# Mutations in a minibinder against an ABC transporter domain

The binder covers a largely nonpolar surface formed by beta strands and neighboring loops and helices of its target, an ABC transporter domain-containing protein from Actinomycetes. A strand of the 74-residue minibinder pairs with the target backbone on both sides, and two of its helices lie against the adjoining surface. All complexes described here are models, and all outcomes are predictions drawn from them, not measurements.

Target sequence: MAVAFEEPTLFSATAGENVLMGAGDAGREELLRALKVAQADFVHALPQGTDTEVGEQGLSLSGGQRQRLALARAVVGSPRFLVLDDPLSALDVHTEALVEAALRQVLAATTALVVAHRPSTVLLADRVALLSEGRITAVGTHQRLLRESAEYRALMSGQEREEGESRP

Starting binder: SSSLADNARVIPPGGSVVLLINKDASPDEVKRAIKALVEQLIEEEGIDVEFDVSDEELKGMTIDELIERARQLR

Predicted starting complex, target first:
């Protein structure tokens, strides 16, 4: 069963158990792969590694650590279909780069829908669907949309039109 | 309304999709887009399940609830 991504609740359990709850039949091999894919190597540096207790009565983790555990939980069962909700939000710049690298590996191997508000997130996937003016107005590869959609180019550039006076 | 929406049939099969949301989109618009893309991906991948969310049910859901429903398609 998939778990909500943006604000994961950690059980009073080990770090490993918190990840394995993402799949009923996952074992140690799947756990270790999921941690590597999710850039969650910090787990191995915890006092008891994957056996370290976390959650309410265990070791406190940072927001970025919790988010990387949530990504590991989402992928540990090797789902055929994955939905990610703004997976790069709420991360500092350095952690964002690590999670982005992890996501690129996952998305290369798994069919996924990524819901995103940041233009930079489009580079994670093969295809982009642009929601604008109440409907999907453009669909295609990033490169095709850059060539063929002025609306997409304007959004990706972030470029302000040259403004006249700030005042009338 | 532009040419790319009319040519959506040329989207390569397989692989992942980013739904890029403009800040002006309402929750209802986002939900409809997510539903449409989930249905398309189910069809492309040949997943033998239905993503059975009616228009009335969709109206009563949050975006988070819709995403969670879609995650249960495994």
């Amino acid at each position: 069963m998939a778990v909500a991504f943006e604000e994961p609740t950690l059980f009073s359990a080990t770090a490993g158990e918190n990840v394995l709850m993402g799949a009923g039949d996952a074992g140690r091999e799947e756990l270790l792969r999921a941690l590597k894919v999710a850039q969650a190597d910090f787990v191995h540096a915890l006092p008891q590694g994957t056996d370290t207790e976390v959650g309410e009565q265990g070791l406190s983790l940072s927001g970025g650590q919790r988010q990387r555990l949530a990504l590991a939980r989402a992928v540990v069962g090797s789902p055929r279909f994955l939905v990610l909700d703004d997976p790069l939000s709420a991360l500092d710049v350095h952690t964002e780069a690590l999670v982005e690298a992890a996501l690129r590996q996952v998305l290369a191997a798994t069919t996924a829908l990524v819901v995103a508000h940041r233009p930079s997130t489009v580079l994670l996937a093969d295809r982009v669907a642009l929601l604008s003016e109440g409907r999907i107005t453009a669909v295609g590869t990033h490169q095709r949309l850059l060539r063929e959609s002025a609306e997409y180019r304007a959004l990706m550039s972030g470029q302000e039109r040259e403004e006249g006076e700030s005042r009338p | 309304s532009s040419s790319l929406a009319d040519n959506a049939r040329v989207i390569p099969p397989g692989g992942s999709v980013v739904l890029l949301i403009n800040k002006d989109a309402s929750p209802d618009e986002v939900k409809r887009a997510i539903k449409a893309l989930v249905e398309q991906l189910i069809e492309e991948e040949g997943i033998d399940v239905e993503f059975d969310v009616s228009d009335e049910e969709l109206k009563g859901m949050t975006i988070d609830e819709l995403i969670e429903r879609a995650r249960q398609l495994r």

Each variant is made from the running best and compared with it. Mutations are always in the binder and are carried forward only where stated.

## 1. Val18Ser

Val18, in the binder strand, rests against target Val122 and Ala125. The variant is expected to be a stronger binder and becomes the running best. Serine preserves the strand pairing and hydrogen-bonds to the backbone of target Val122, which suggests that a small polar group suits this site.

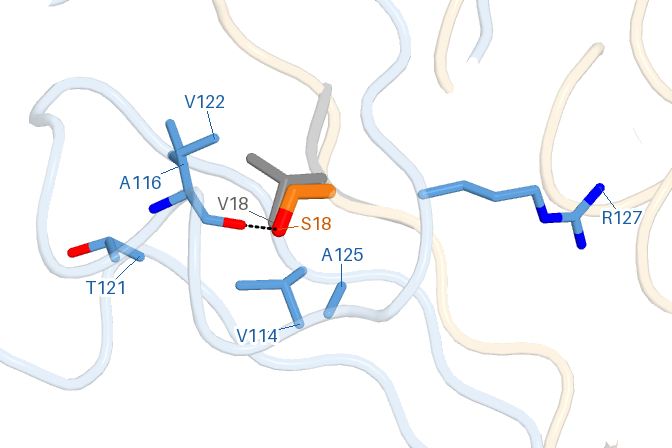
Val18Ser near target Val122 and Ala125, with the old side chain gray, the new one orange and target residues blue. Each close-up shows one of several predicted models, with close polar atoms joined by dashes; the description keeps to bonds found in a majority of the models.

## 2. Asn22Ala, Ala25Val, Val30Ala

Loop residue Ala25 contacts target Leu131, which binder Asn22 and first-helix Val30 only graze. Together the mutations are predicted to be harmless, and the running best stands. Ala22 and Val25 reach target Ser132, but contacts lost elsewhere may offset the gain.

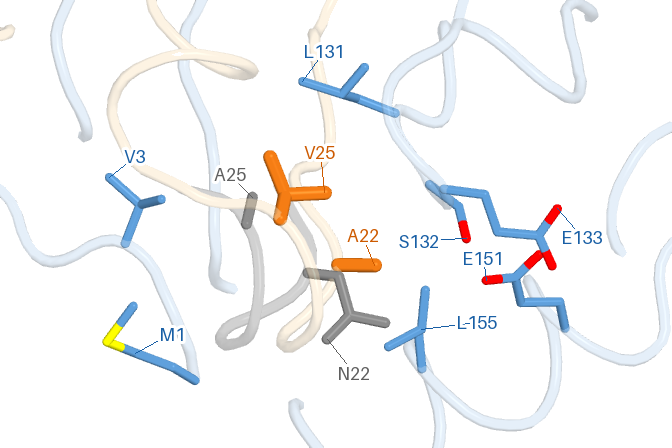
Asn22Ala and Ala25Val beside target Leu131, Ser132 and Leu155.

## 3. Ile11Tyr, Ser18Asp, Ala33Leu

Loop residue Ile11 touches target Arg127, Ser18 bonds to target Val122, and helical Ala33 meets target Leu131 and Ile136. The combination is computed to be highly unfavorable, and no reliable bound arrangement emerges. Burying a charge at position 18 is a plausible cause, though either larger side chain could also interfere.

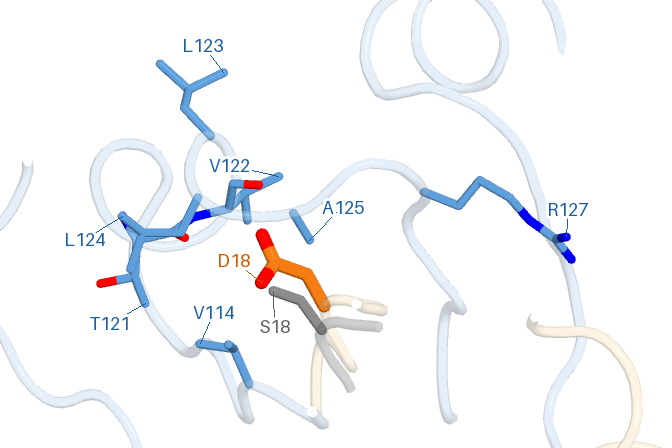
Ser18Asp among target Val114, Val122 and Ala125.

## 4. Leu19Gln

Strand residue Leu19 pairs with the backbone of target Val114 and Ala116 and leans on target Ala129. Glutamine is predicted to be very harmful. The binder can no longer be placed with confidence, probably because a polar amide is a poor substitute for leucine in these nonpolar surroundings.

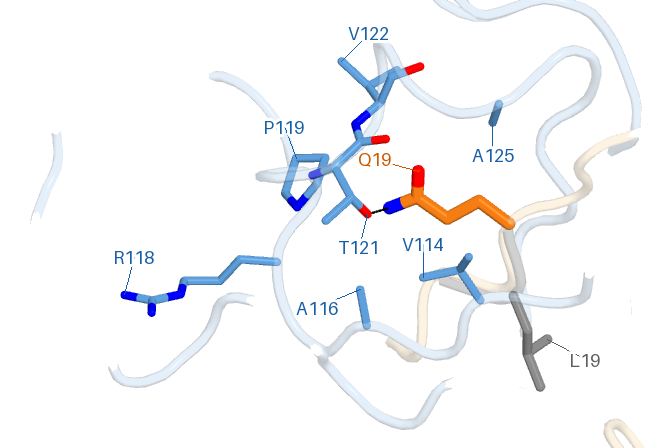
Leu19Gln with target Val114, Ala116 and Val122.

## 5. Leu20Ile

Leu20 extends from the strand to target Val122, Leu130, Tyr152 and Leu155. With isoleucine, the design is expected to be a weaker binder. Backbone pairing survives, but the contact with target Leu155 disappears. Branching nearer the backbone seems to fill this hydrophobic pocket less well.

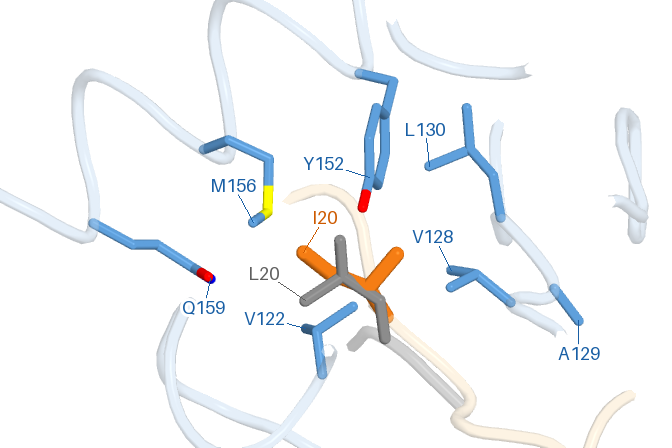
Leu20Ile facing target Val122, Leu130 and Tyr152.

## 6. Pro12Glu, Ala25Val, Ala33Val

Loop residue Pro12 has no lasting partner, while Ala25 and Ala33 both touch target Leu131. This set is computed to be unfavorable. Glu12 reaches target Arg127 and Val25 adds target Ser132, but the binder shifts, and its Leu37 and Val38 lose contacts. Extra bulk at position 33 may displace the first helix.

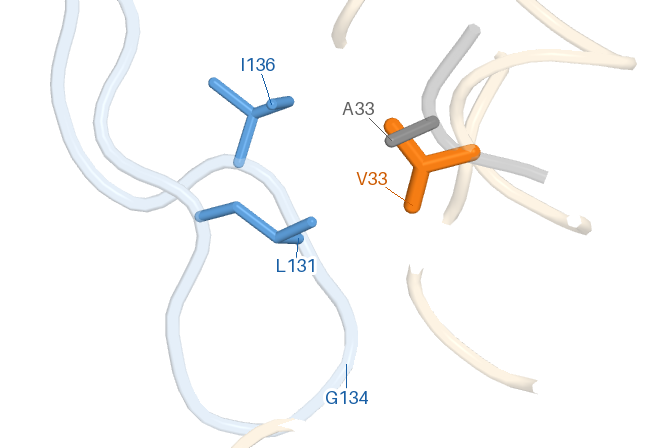
Ala33Val next to target Leu131, Gly134 and Ile136.

## 7. Ser16Asn, Val17Ala, Leu20Phe, Ile21Leu

Along the strand, Ser16 hydrogen-bonds to target Asp126, Val17 touches target Arg127, Leu20 fills its pocket, and Ile21 meets target His117 and Leu131. The variant is expected to be a weaker binder. Phe20 adds target Met156 and Leu21 adds target Val115, but Asn16 abandons Asp126 for the backbone of target Leu107. The lost bonds may outweigh the added packing, although no single mutation can be blamed.

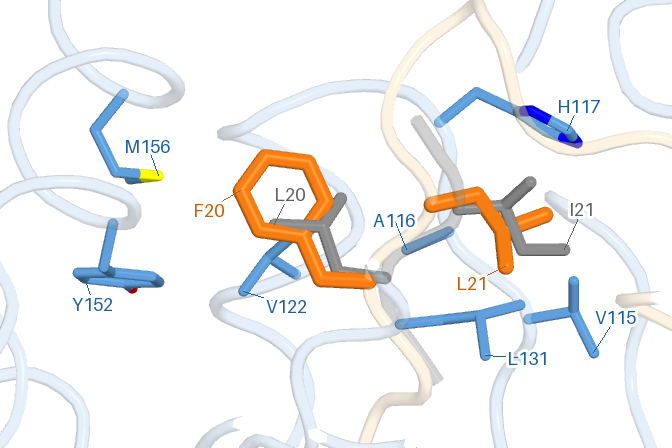
Leu20Phe and Ile21Leu with target Val115, Leu131, Tyr152 and Met156.

## 8. Ile11Val, Ser16Asn, Ser18Val, Asn22Ser

Ile11 lies against target Arg127, the two serines bond to target Asp126 and Val122, and Asn22 makes only glancing contacts. These mutations are predicted to be harmful. Ser22 gains bonds to the backbone of target Leu131, but Asn16 and Val18 give up the serines' side-chain hydrogen bonds, a likely source of the decline.

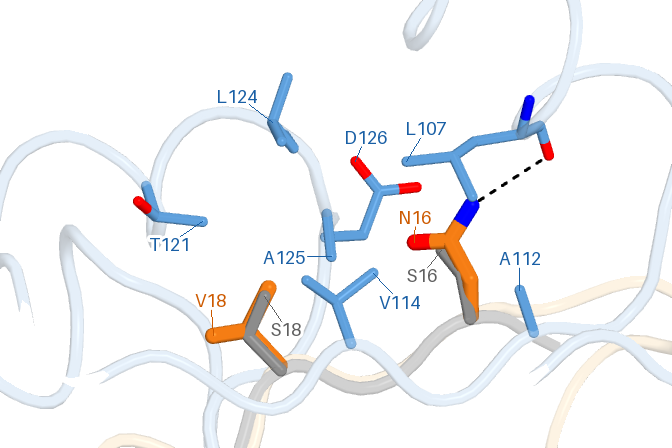
Ser16Asn and Ser18Val near target Leu107, Val114, Ala125 and Asp126.

## 9. Pro12Glu, Ala25Val, Asp64Ser

Pro12 lacks a steady contact, Ala25 touches target Leu131, and Asp64, in the third helix, sits close to the acidic target residues Glu6 and Asp85. The result is computed to be favorable, and all three mutations enter the running best. Glu12 meets target Arg127, Val25 adds target Ser132, and Ser64 removes a like charge. Because the first two mutations also occur in variant 6, the difference probably reflects relief of repulsion, retention of Ala33, or both.

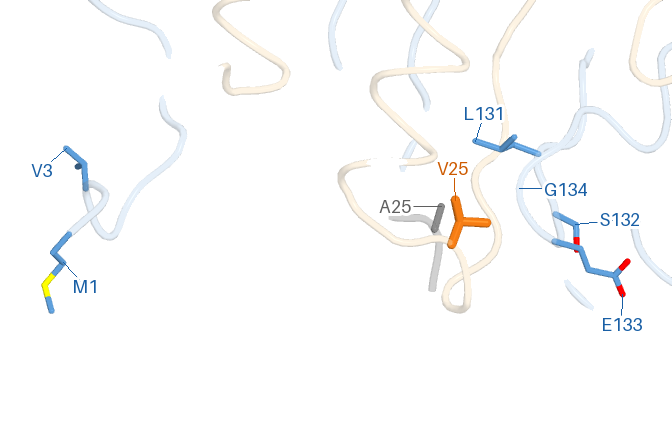
Ala25Val against target Leu131 and Ser132.

## 10. Leu37Phe

Leu37, in the first helix, rests on target Leu113. The phenylalanine variant is expected to be a much weaker binder. The ring finds no additional partner, and binder Glu45 loses its hold on target Thr111. The space beneath the helix may be too tight for an aromatic group.

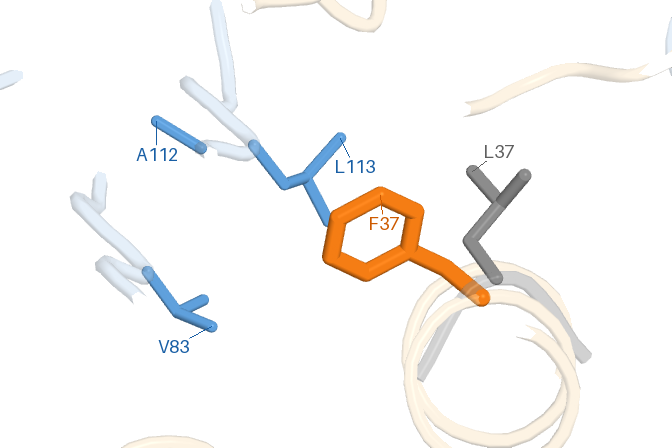
Leu37Phe with target Val83, Ala112 and Leu113.

## 11. Lys23Glu

Lys23, in the loop after the strand, forms a salt bridge with target Glu162. Reversing the charge is predicted to be harmless, leaving the running best unchanged. Glu23 merely brushes target Met1 and Ala2, so the bridge apparently contributes little.

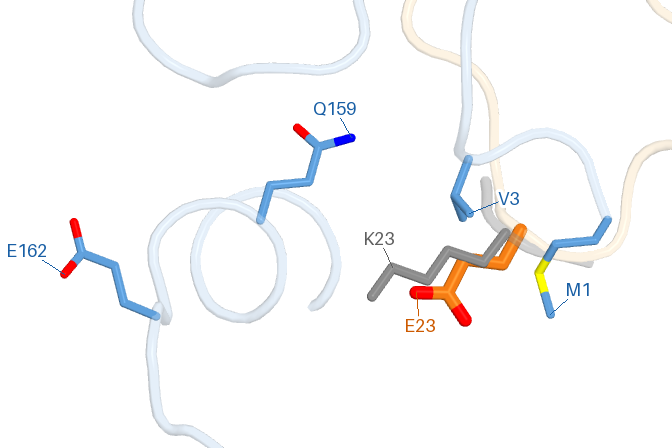
Lys23Glu with target Met1 and Glu162.

## 12. Pro13Lys, Ser26Thr, Glu29Gln, Arg71Gln

Loop residues Pro13 and Ser26 have little or no target contact. In the helices, Glu29 touches target Gly134 and Arg71 bonds to the backbone of target Val83. The mutations are predicted to be helpful and all are carried forward. Both glutamines keep their predecessors' contacts and nothing new forms, so the contacts do not explain the gain.

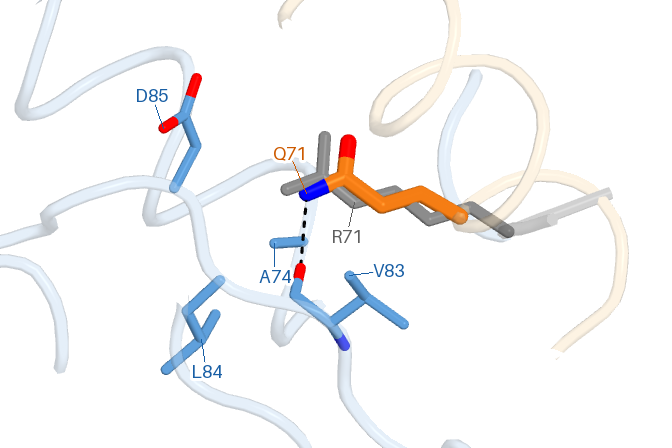
Arg71Gln beside target Ala74, Val83 and Asp85.

## 13. Ile47Val

Ile47, in the loop after the first helix, lies against target Arg80 and Phe81. Shortening it is computed to be neutral, and the running best keeps isoleucine. Valine reaches both partners, suggesting that the extra carbon is dispensable.

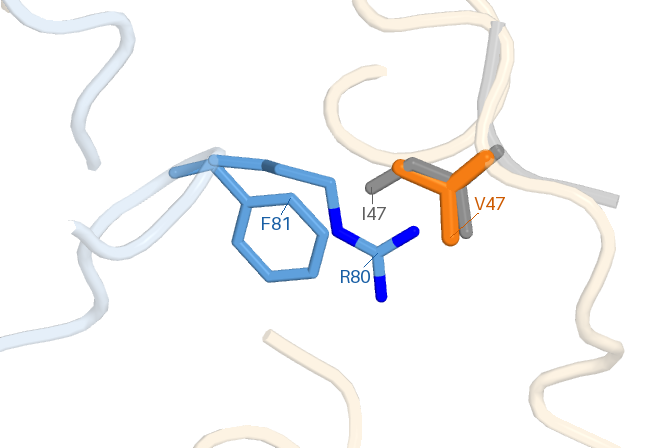
Ile47Val against target Arg80 and Phe81.

## 14. Ser3Thr, Leu20Ala, Leu41Lys

Ser3 has no stable partner, Leu20 occupies its pocket, and helical Leu41 covers target Phe81, Thr111 and Ala112. This variant is expected to be a far weaker binder. Ala20 loses target Val128, Tyr152 and Leu155, while Lys41 places a charged side chain beside target Phe81. Both changes plausibly cost hydrophobic packing, and their effects cannot be separated.

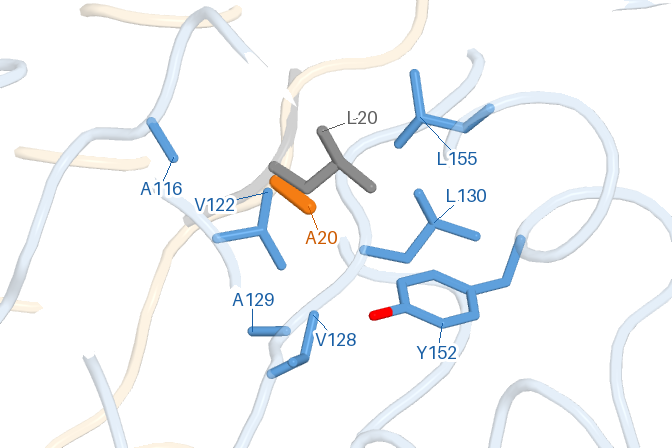
Leu20Ala among target Val122, Val128, Leu130, Tyr152 and Leu155.

## 15. Val25Arg

Val25 sits against target Leu131 and Ser132. Arginine here is predicted to be strongly harmful. It adds a hydrogen bond to Ser132 and reaches target Glu133, so local contacts do not account for the outcome. The cost may lie farther away, where binder Val10 and Glu12 lose their bonds to target Arg127.

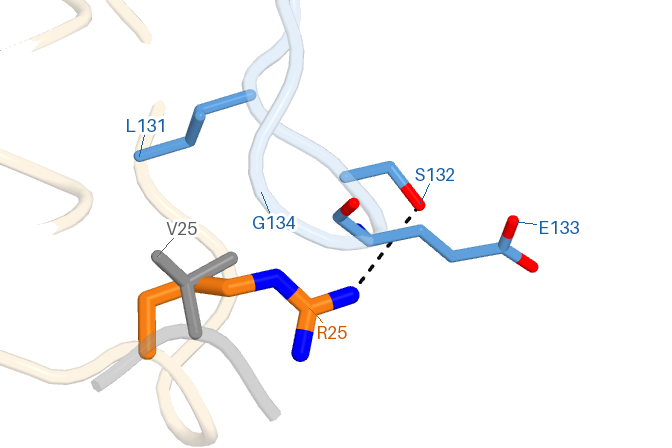
Val25Arg alongside target Leu131, Ser132 and Glu133.

## 16. Ser16Leu, Ser18Val, Leu19Trp, Leu20Tyr

All four original residues pair with the target backbone, with the serines adding hydrogen bonds and the leucines nonpolar packing. Replacing them is computed to be severely unfavorable. No dependable complex results, perhaps because the enlarged strand cannot fit between its partners and lacks both serine hydroxyls.

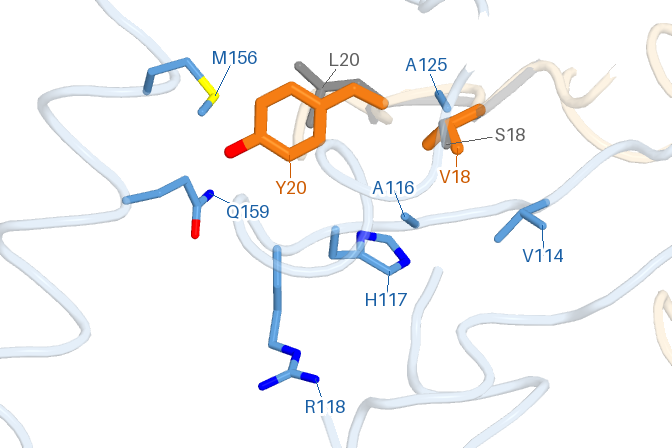
Leu20Tyr and Ser18Val near target Val114, His117, Ala125 and Met156.

## 17. Lys13Asp, Ser16Asn, Lys23Gly, Gln71Arg

The two loop lysines scarcely meet the target, whereas Ser16 bonds to target Asp126 and Gln71 to target Val83. The variant is expected to be a weaker binder. Asn16 keeps the strand pairing but redirects its side chain to the backbone of target Leu107, Thr110 and Ala112. Arg71 loses the Val83 bond, and binder Glu12 loses its salt bridge to target Arg127. Any of these changes could contribute.

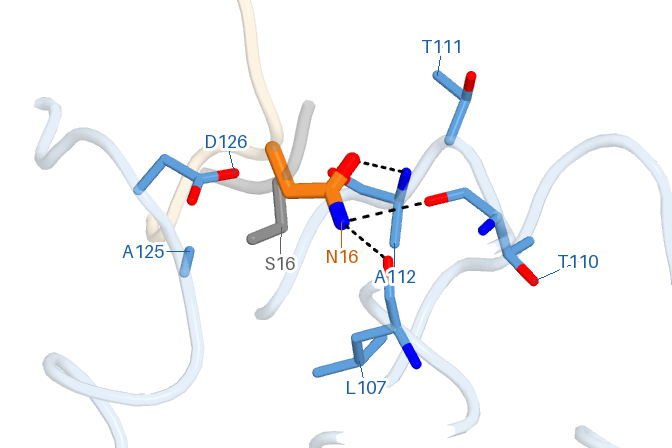
Ser16Asn with target Leu107, Thr110, Ala112 and Asp126.

## The best design and what the predictions favor

Variant 12 is the overall best and is expected to be a much stronger binder than the starting design, with a confidently modeled interface. It carries Pro12Glu, Pro13Lys, Val18Ser, Ala25Val, Ser26Thr, Glu29Gln, Asp64Ser and Arg71Gln.

Final binder: SSSLADNARVIEKGGSVSLLINKDVTPDQVKRAIKALVEQLIEEEGIDVEFDVSDEELKGMTISELIERAQQLR

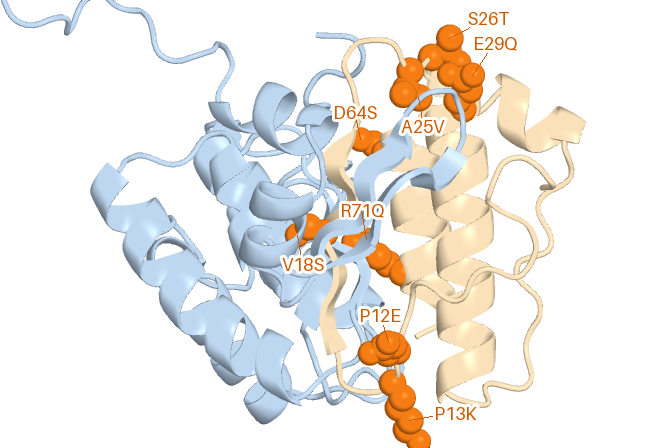
The final complex, with the target pale blue, the binder pale orange and side chains that differ from the start as orange spheres.

The predictions favor an interface built on binder residues 15 to 20, paired with the target backbone on both sides. Serine suits position 18, where it bonds to target Val122, and probably position 16, beside target Asp126, although that position never changes alone. Leucine is preferred at 19 and at 20, where it reaches target Tyr152 and Leu155.

Around the strand, the favored design has modest nonpolar side chains: Val25 and Ala33 on target Leu131, Leu37 on target Leu113, and Leu41 and either isoleucine or valine at 47 on target Phe81. Combined mutations also support Glu12 near target Arg127, an uncharged residue at 64 near target Glu6 and Asp85, and Gln71 at target Val83. Position 23 tolerates either charge.

The predictions argue against glutamine at 19, a shorter or beta-branched residue at 20, an aromatic ring at 37 and arginine at 25. Less directly, they disfavor charge at 18 or 41, and added bulk at 33 or along the strand.